# Fitting a minibinder to a Moraxella acetyltransferase

The surface covered by this binder was a stretch of β-strands and adjoining loops on the [ribosomal protein bS18]-alanine N-acetyltransferase of Moraxella. It mixed exposed hydrophobic side chains with charged ones, and the 69-residue minibinder faced it with its third and fourth helices. All structures and outcomes here came from computational prediction and may differ from real binding.

Target sequence: MTVFLNFTTPSTLQSSGHLSSISRIECELFNDAWDGLAVHSLLGQFGAGVIICCDDDDKLLGYCIYQIVFETAEILRIGTDSHHQRQGVGSALLYEFIKLCKNKAVQRILLEVRADNISAIRLYERHGFYQIDVRAGYYKDEFETVDALILQKDL

Starting binder: MSKLEKLLERFGKKLSSKDKKFVKELKSSNSKFVKEFNEFADKVEDSGMDDDEAARAFMAFLRQLYRFR

Replacements always refer to the binder. Each mutant was built on the best design so far and compared with it.

## Helix 4 and the target's exposed hydrophobic residues

The first mutant, Q64I, replaced a glutamine that lay against target Val69. The binder with Q64I was predicted to be comparable to the starting design, which was retained. Isoleucine rested on the same valine, suggesting that either side chain could cover it.

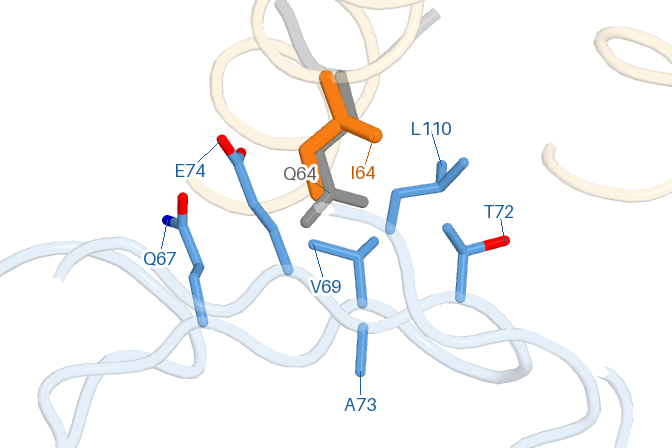
Q64I near target Val69, Thr72 and Glu74, with the old side chain gray, the new one orange and target residues blue. Dashes in these pictures mark polar contacts in a single prediction; the discussion ignores those that don't recur across predictions.

E53L changed a glutamate that leaned on target Phe46. In the model, the binder engaged the target much as before, and the replacement was dropped. Leucine also met Phe46, so a more hydrophobic partner for this ring apparently added little.

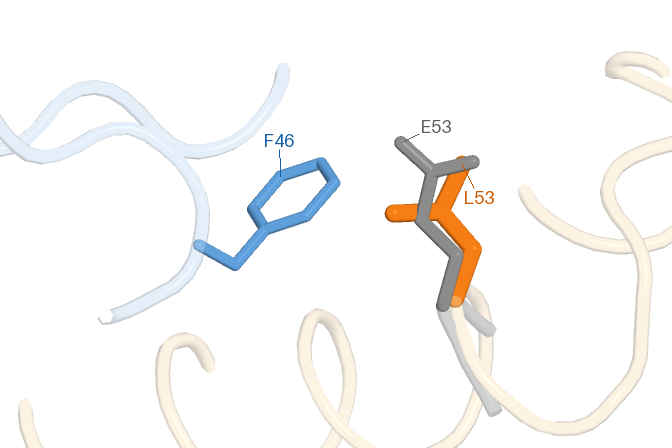
E53L beside target Phe46.

E53V+A60I altered that glutamate and an alanine that also touched target Phe46. This mutant was predicted to bind more loosely and was set aside. It had no reliable pose from which to read contacts, though two β-branched residues may have suited the helix poorly.

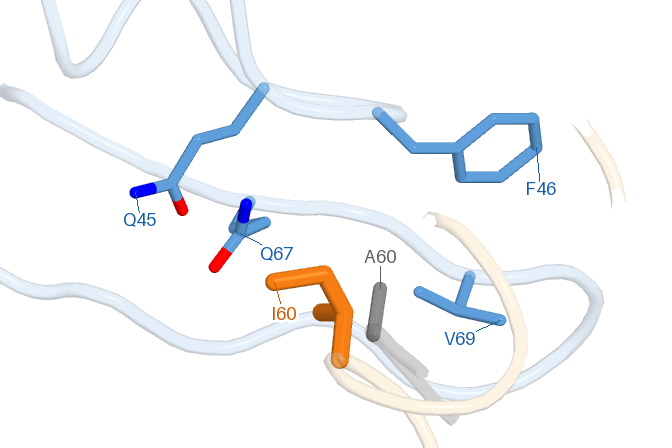
A60I near target Phe46, Gln67 and Val69.

K43F+F68V replaced a lysine lying on target Phe70 and a phenylalanine nestled among target Glu74, Leu110, Leu111 and Ile150. Far weaker binding was expected, and the pair was discarded. Again the binder could not be placed with confidence. Valine was plausibly too short to fill the ring's site, but Phe43 may have contributed too.

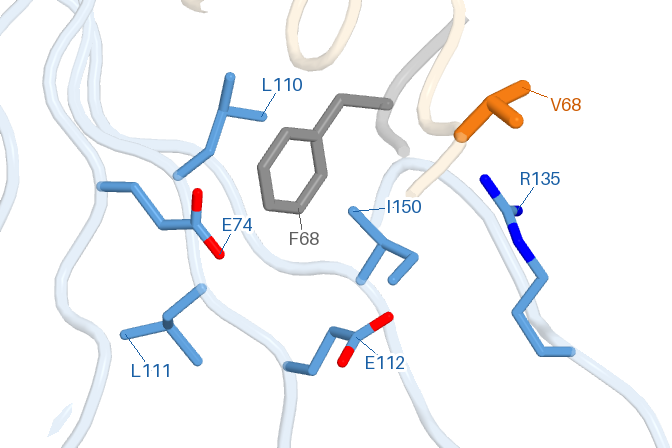
F68V laid onto the earlier design's pose, near target Leu110, Leu111 and Ile150.

A57G+A60Q changed two alanines in contact with target Phe46. The result was a weaker predicted binder, so the starting design remained the best. Gly57 only grazed target Phe46 and Val69, while Gln60 hydrogen-bonded to target Gln67. That bond may not have repaid the thinner cover on Phe46 and the cost of glycine in a helix.

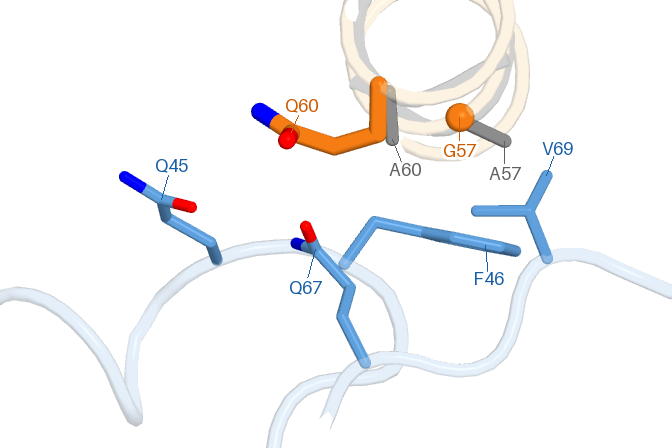
A57G+A60Q near target Phe46, Gln67 and Val69.

## The charged patch and the edges of the interface

In S47N+R67K, the serine had no steady target contact. The arginine formed salt bridges with target Glu74 and Glu112 and a backbone hydrogen bond with target Arg135. The mutant was predicted to bind more readily and became the best design so far. Lys67 preserved those interactions and lay against Glu112, while Asn47 brushed target Phe70. Lysine may have fitted the acidic pair more neatly, although neither replacement was tested alone.

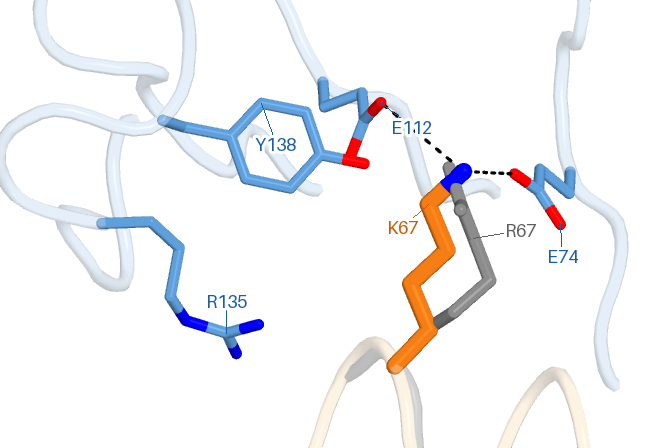
R67K among target Glu74, Glu112, Arg135 and Tyr138.

L4F+E39R+Q64I changed two residues without steady target contacts, plus Gln64, which now touched target Val69 and hydrogen-bonded to the backbone of target Gln67. The model favored tighter binding, and all three were carried forward. Arg39 formed a salt bridge with target Glu71, and binder Glu36 gained one with target Arg108. Phe4 made no steady contact and Ile64 only light ones. Since Q64I alone had been neutral earlier, better charge pairing was a plausible but unproven cause.

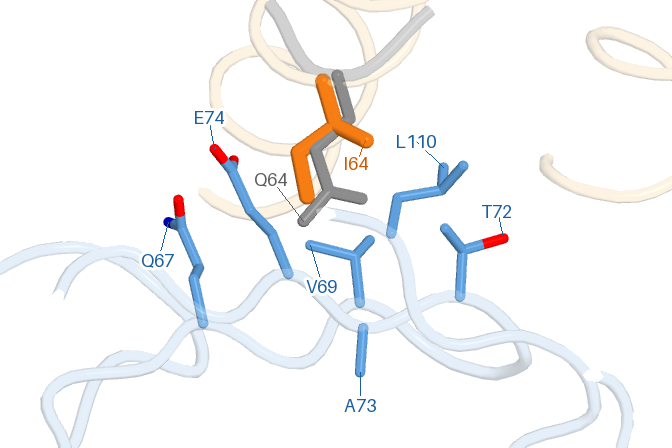
Q64I near target Gln67, Val69, Thr72, Glu74 and Leu110.

S2T+D42E+R56Q likewise changed two residues without steady contacts, along with an arginine that lay on target Phe46 and hydrogen-bonded to the backbone of target Gly44. Stronger binding was expected, making this the best design so far. Thr2 and Glu42 stayed clear of the target, Gln56 merely skimmed Phe46, and binder Phe61 settled onto target Val69. These contacts did not clearly explain the gain.

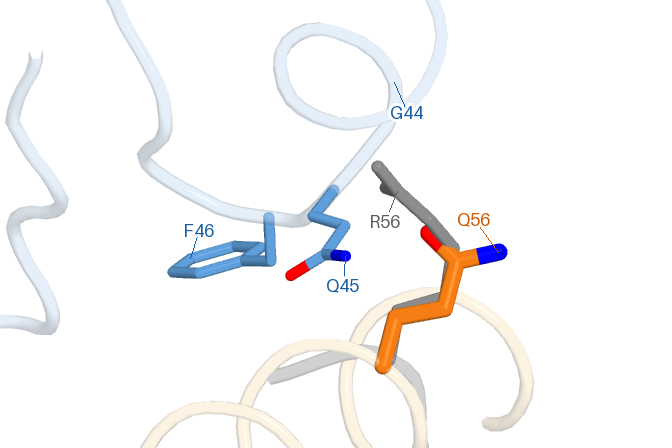
R56Q beside target Gly44, Gln45 and Phe46.

R39Y+K43G+E53Y replaced both basic residues that paired with target Glu71. Lys43 also lay along target Phe70, and Glu53 lightly touched target Phe46. This binder was predicted to be far weaker and was rejected. Tyr39 rested on target Glu71 and Gln107, and Tyr53 on Phe46, but Gly43 scarcely reached Phe70. Losing the salt bridges and putting glycine into helix 3 probably outweighed the aromatic contacts.

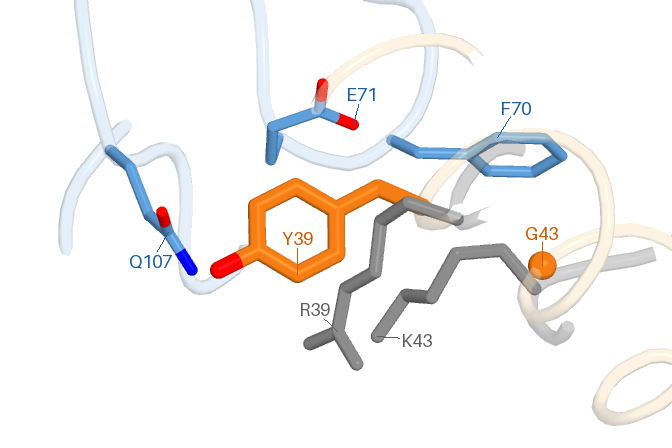
R39Y+K43G near target Phe70, Glu71 and Gln107.

E36W+M49F+R69Y changed a glutamate paired with target Arg108, a methionine touching target Phe46 and Phe70, and an arginine that made a backbone hydrogen bond with target Arg135. Predicted binding stayed about level, and the set was not kept. Trp36 lay on Arg108, and Phe49 met both rings. Tyr69 reached target Leu110 and Ile132 and hydrogen-bonded to target Gln152. The new contacts may simply have offset the lost polar ones, including binder Lys43's salt bridge with target Glu71.

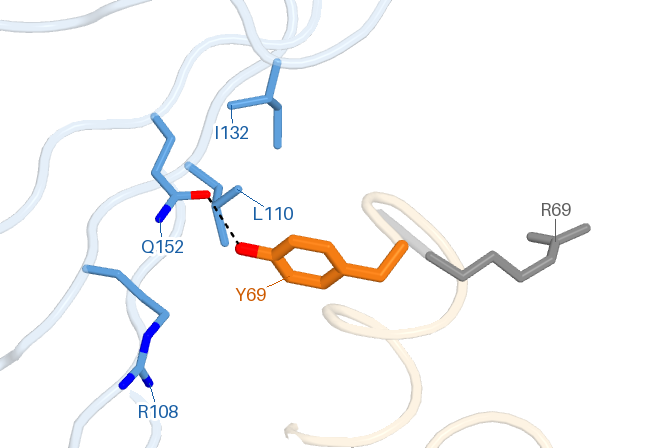
R69Y near target Arg108, Leu110, Ile132 and Gln152.

## Around target Val69 and Phe70

F40M replaced a ring that covered target Val69 and Phe70. The mutant was predicted to bind much more loosely and was discarded. Methionine kept the contact with Phe70 but lost Val69. Because this was a single replacement, it pointed directly to position 40, where a broad, rigid ring probably spanned the two residues better than a flexible chain.

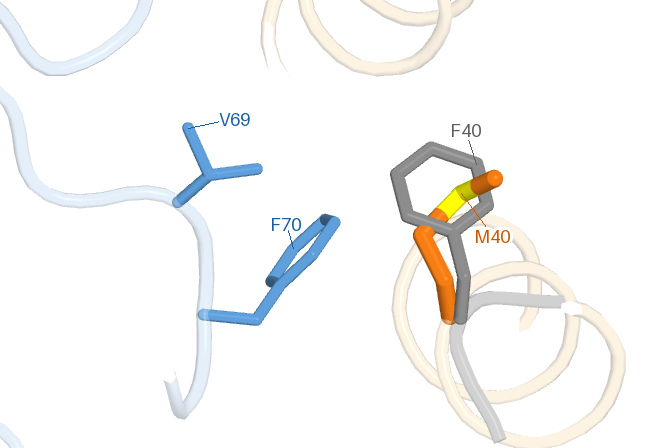
F40M beside target Val69 and Phe70.

A60W+L65W changed an alanine in light contact with target Phe46, Gln67 and Val69, and a leucine that grazed target Arg108. Much weaker binding was expected, and neither was retained. Trp60 pressed against target Gln67, Val69 and Thr72, whereas Trp65 had no steady contact. Binder Phe61 left Val69 and binder Glu36 lost its salt bridge, suggesting that the added bulk disturbed the fit.

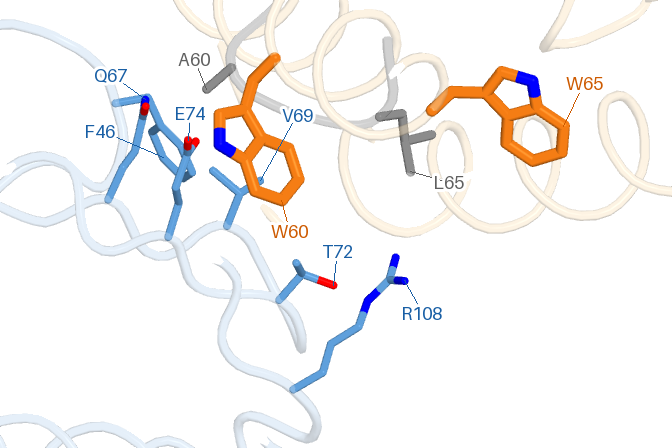
A60W+L65W near target Gln67, Val69, Thr72 and Arg108.

N47S+F61I+F68L replaced the asparagine brushing target Phe70, the ring on target Val69, and the ring among target Glu74, Leu110, Leu111 and Ile150. The binder carrying them was far weaker in the prediction and was dropped. Ser47 lost contact, Ile61 only skimmed Val69 and Phe70, and Leu68 retained just Leu110. The smaller side chains likely left hydrophobic surface poorly filled.

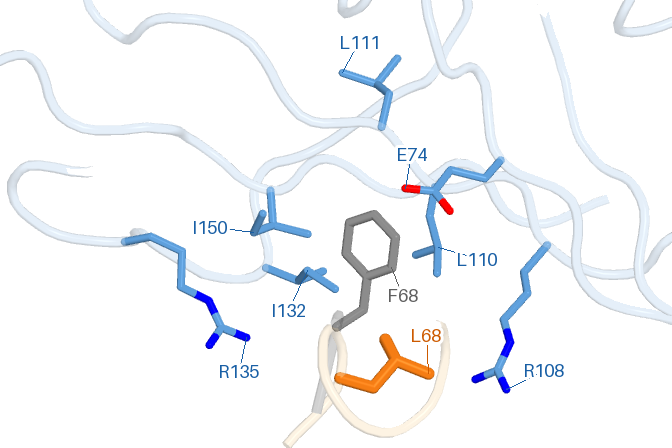
F68L near target Glu74, Leu110, Leu111 and Ile150.

F61V changed only the phenylalanine resting on target Val69. The modelled binder engaged the target far less readily, so Phe61 stayed. Valine still touched Val69 and also met target Phe70, so lost contacts did not explain the result. The larger ring may have supported the binder's own packing, which would also fit the outcome with Ile61.

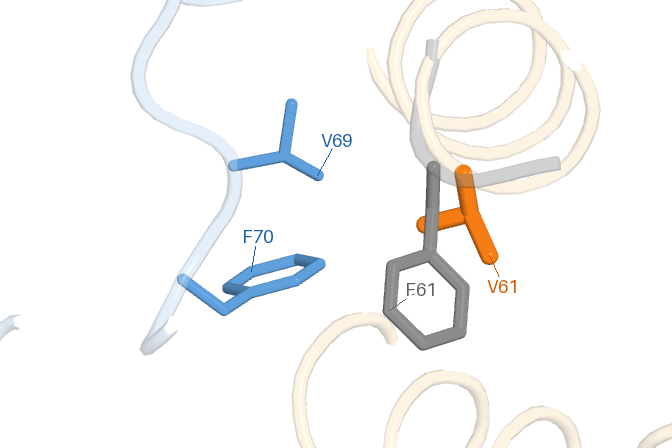
F61V beside target Val69 and Phe70.

## Helix 1 and the polar contacts

F11L changed a helix 1 residue with no steady target contact. This mutant was predicted to bind more tightly and became the best design so far. Leu11 made no steady contact either, so any benefit was presumably indirect, perhaps through the way the helices fitted together.

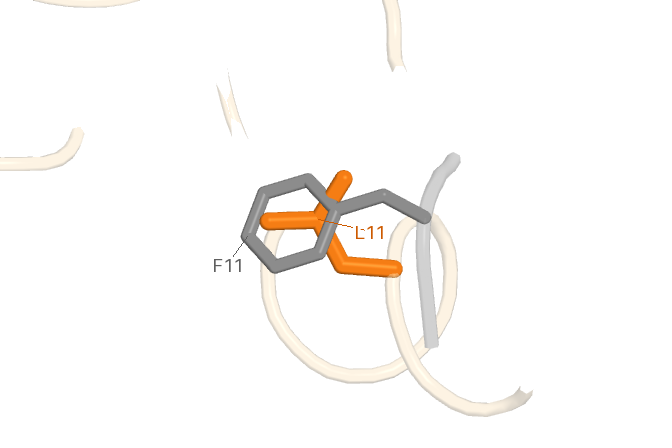
F11L, with no target residue close enough to be drawn.

R39F+E53D+R63Q replaced the arginine paired with target Glu71, the glutamate on target Phe46, and an arginine that hydrogen-bonded to target Gln67 and formed a salt bridge with target Glu74. Far weaker binding was expected, and the mutant was rejected. Phe39 lay on Glu71, Asp53 lost contact, and Gln63 only brushed target Gln45 and Gln67. Removing positive charge opposite the glutamates was a likely cause, though the replacements were not separated.

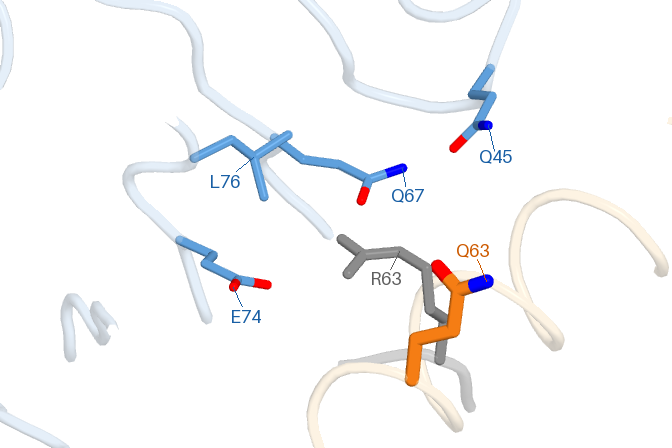
R63Q near target Gln45, Gln67, Glu74 and Leu76.

## What the target's surface asked of a binder

The best design overall was the F11L mutant, carrying S2T+L4F+F11L+E39R+D42E+S47N+R56Q+Q64I+R67K. It had a confidently modelled interface and was predicted to bind far better than the starting design.

Final binder: MTKFEKLLERLGKKLSSKDKKFVKELKSSNSKFVKEFNRFAEKVEDNGMDDDEAAQAFMAFLRILYKFR

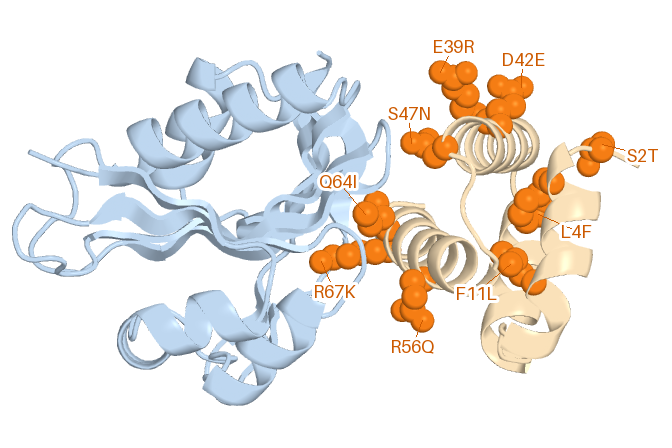
The final complex, with the target pale blue, the binder pale orange and side chains that differ from the start as orange spheres.

The predictions favored phenylalanine at binder position 40, over target Val69 and Phe70, and at 61, against Val69. Single replacements supported both. They also favored phenylalanine at 68, beside target Leu110, Leu111 and Ile150, although that evidence came from combined replacements. Binder Val44, Met49, Glu53 and Ala57 completed the cover over the target's Phe46 and Phe70.

Around these contacts, the favored designs matched the target's charges. Binder Arg39 and Lys43 faced target Glu71, binder Arg63 and Lys67 met target Glu74, and Lys67 also reached target Glu112. Binder Glu36 paired with target Arg108, but appeared more replaceable.

The predictions argued against shrinking the three phenylalanines and, less directly, against glycine at 43 or 57, larger residues at 60, and loss of the basic side chains facing the glutamates. Extra hydrophobicity at 53 or 64 alone brought no predicted gain, whereas leucine at 11 did, so the binder's own packing also deserved attention.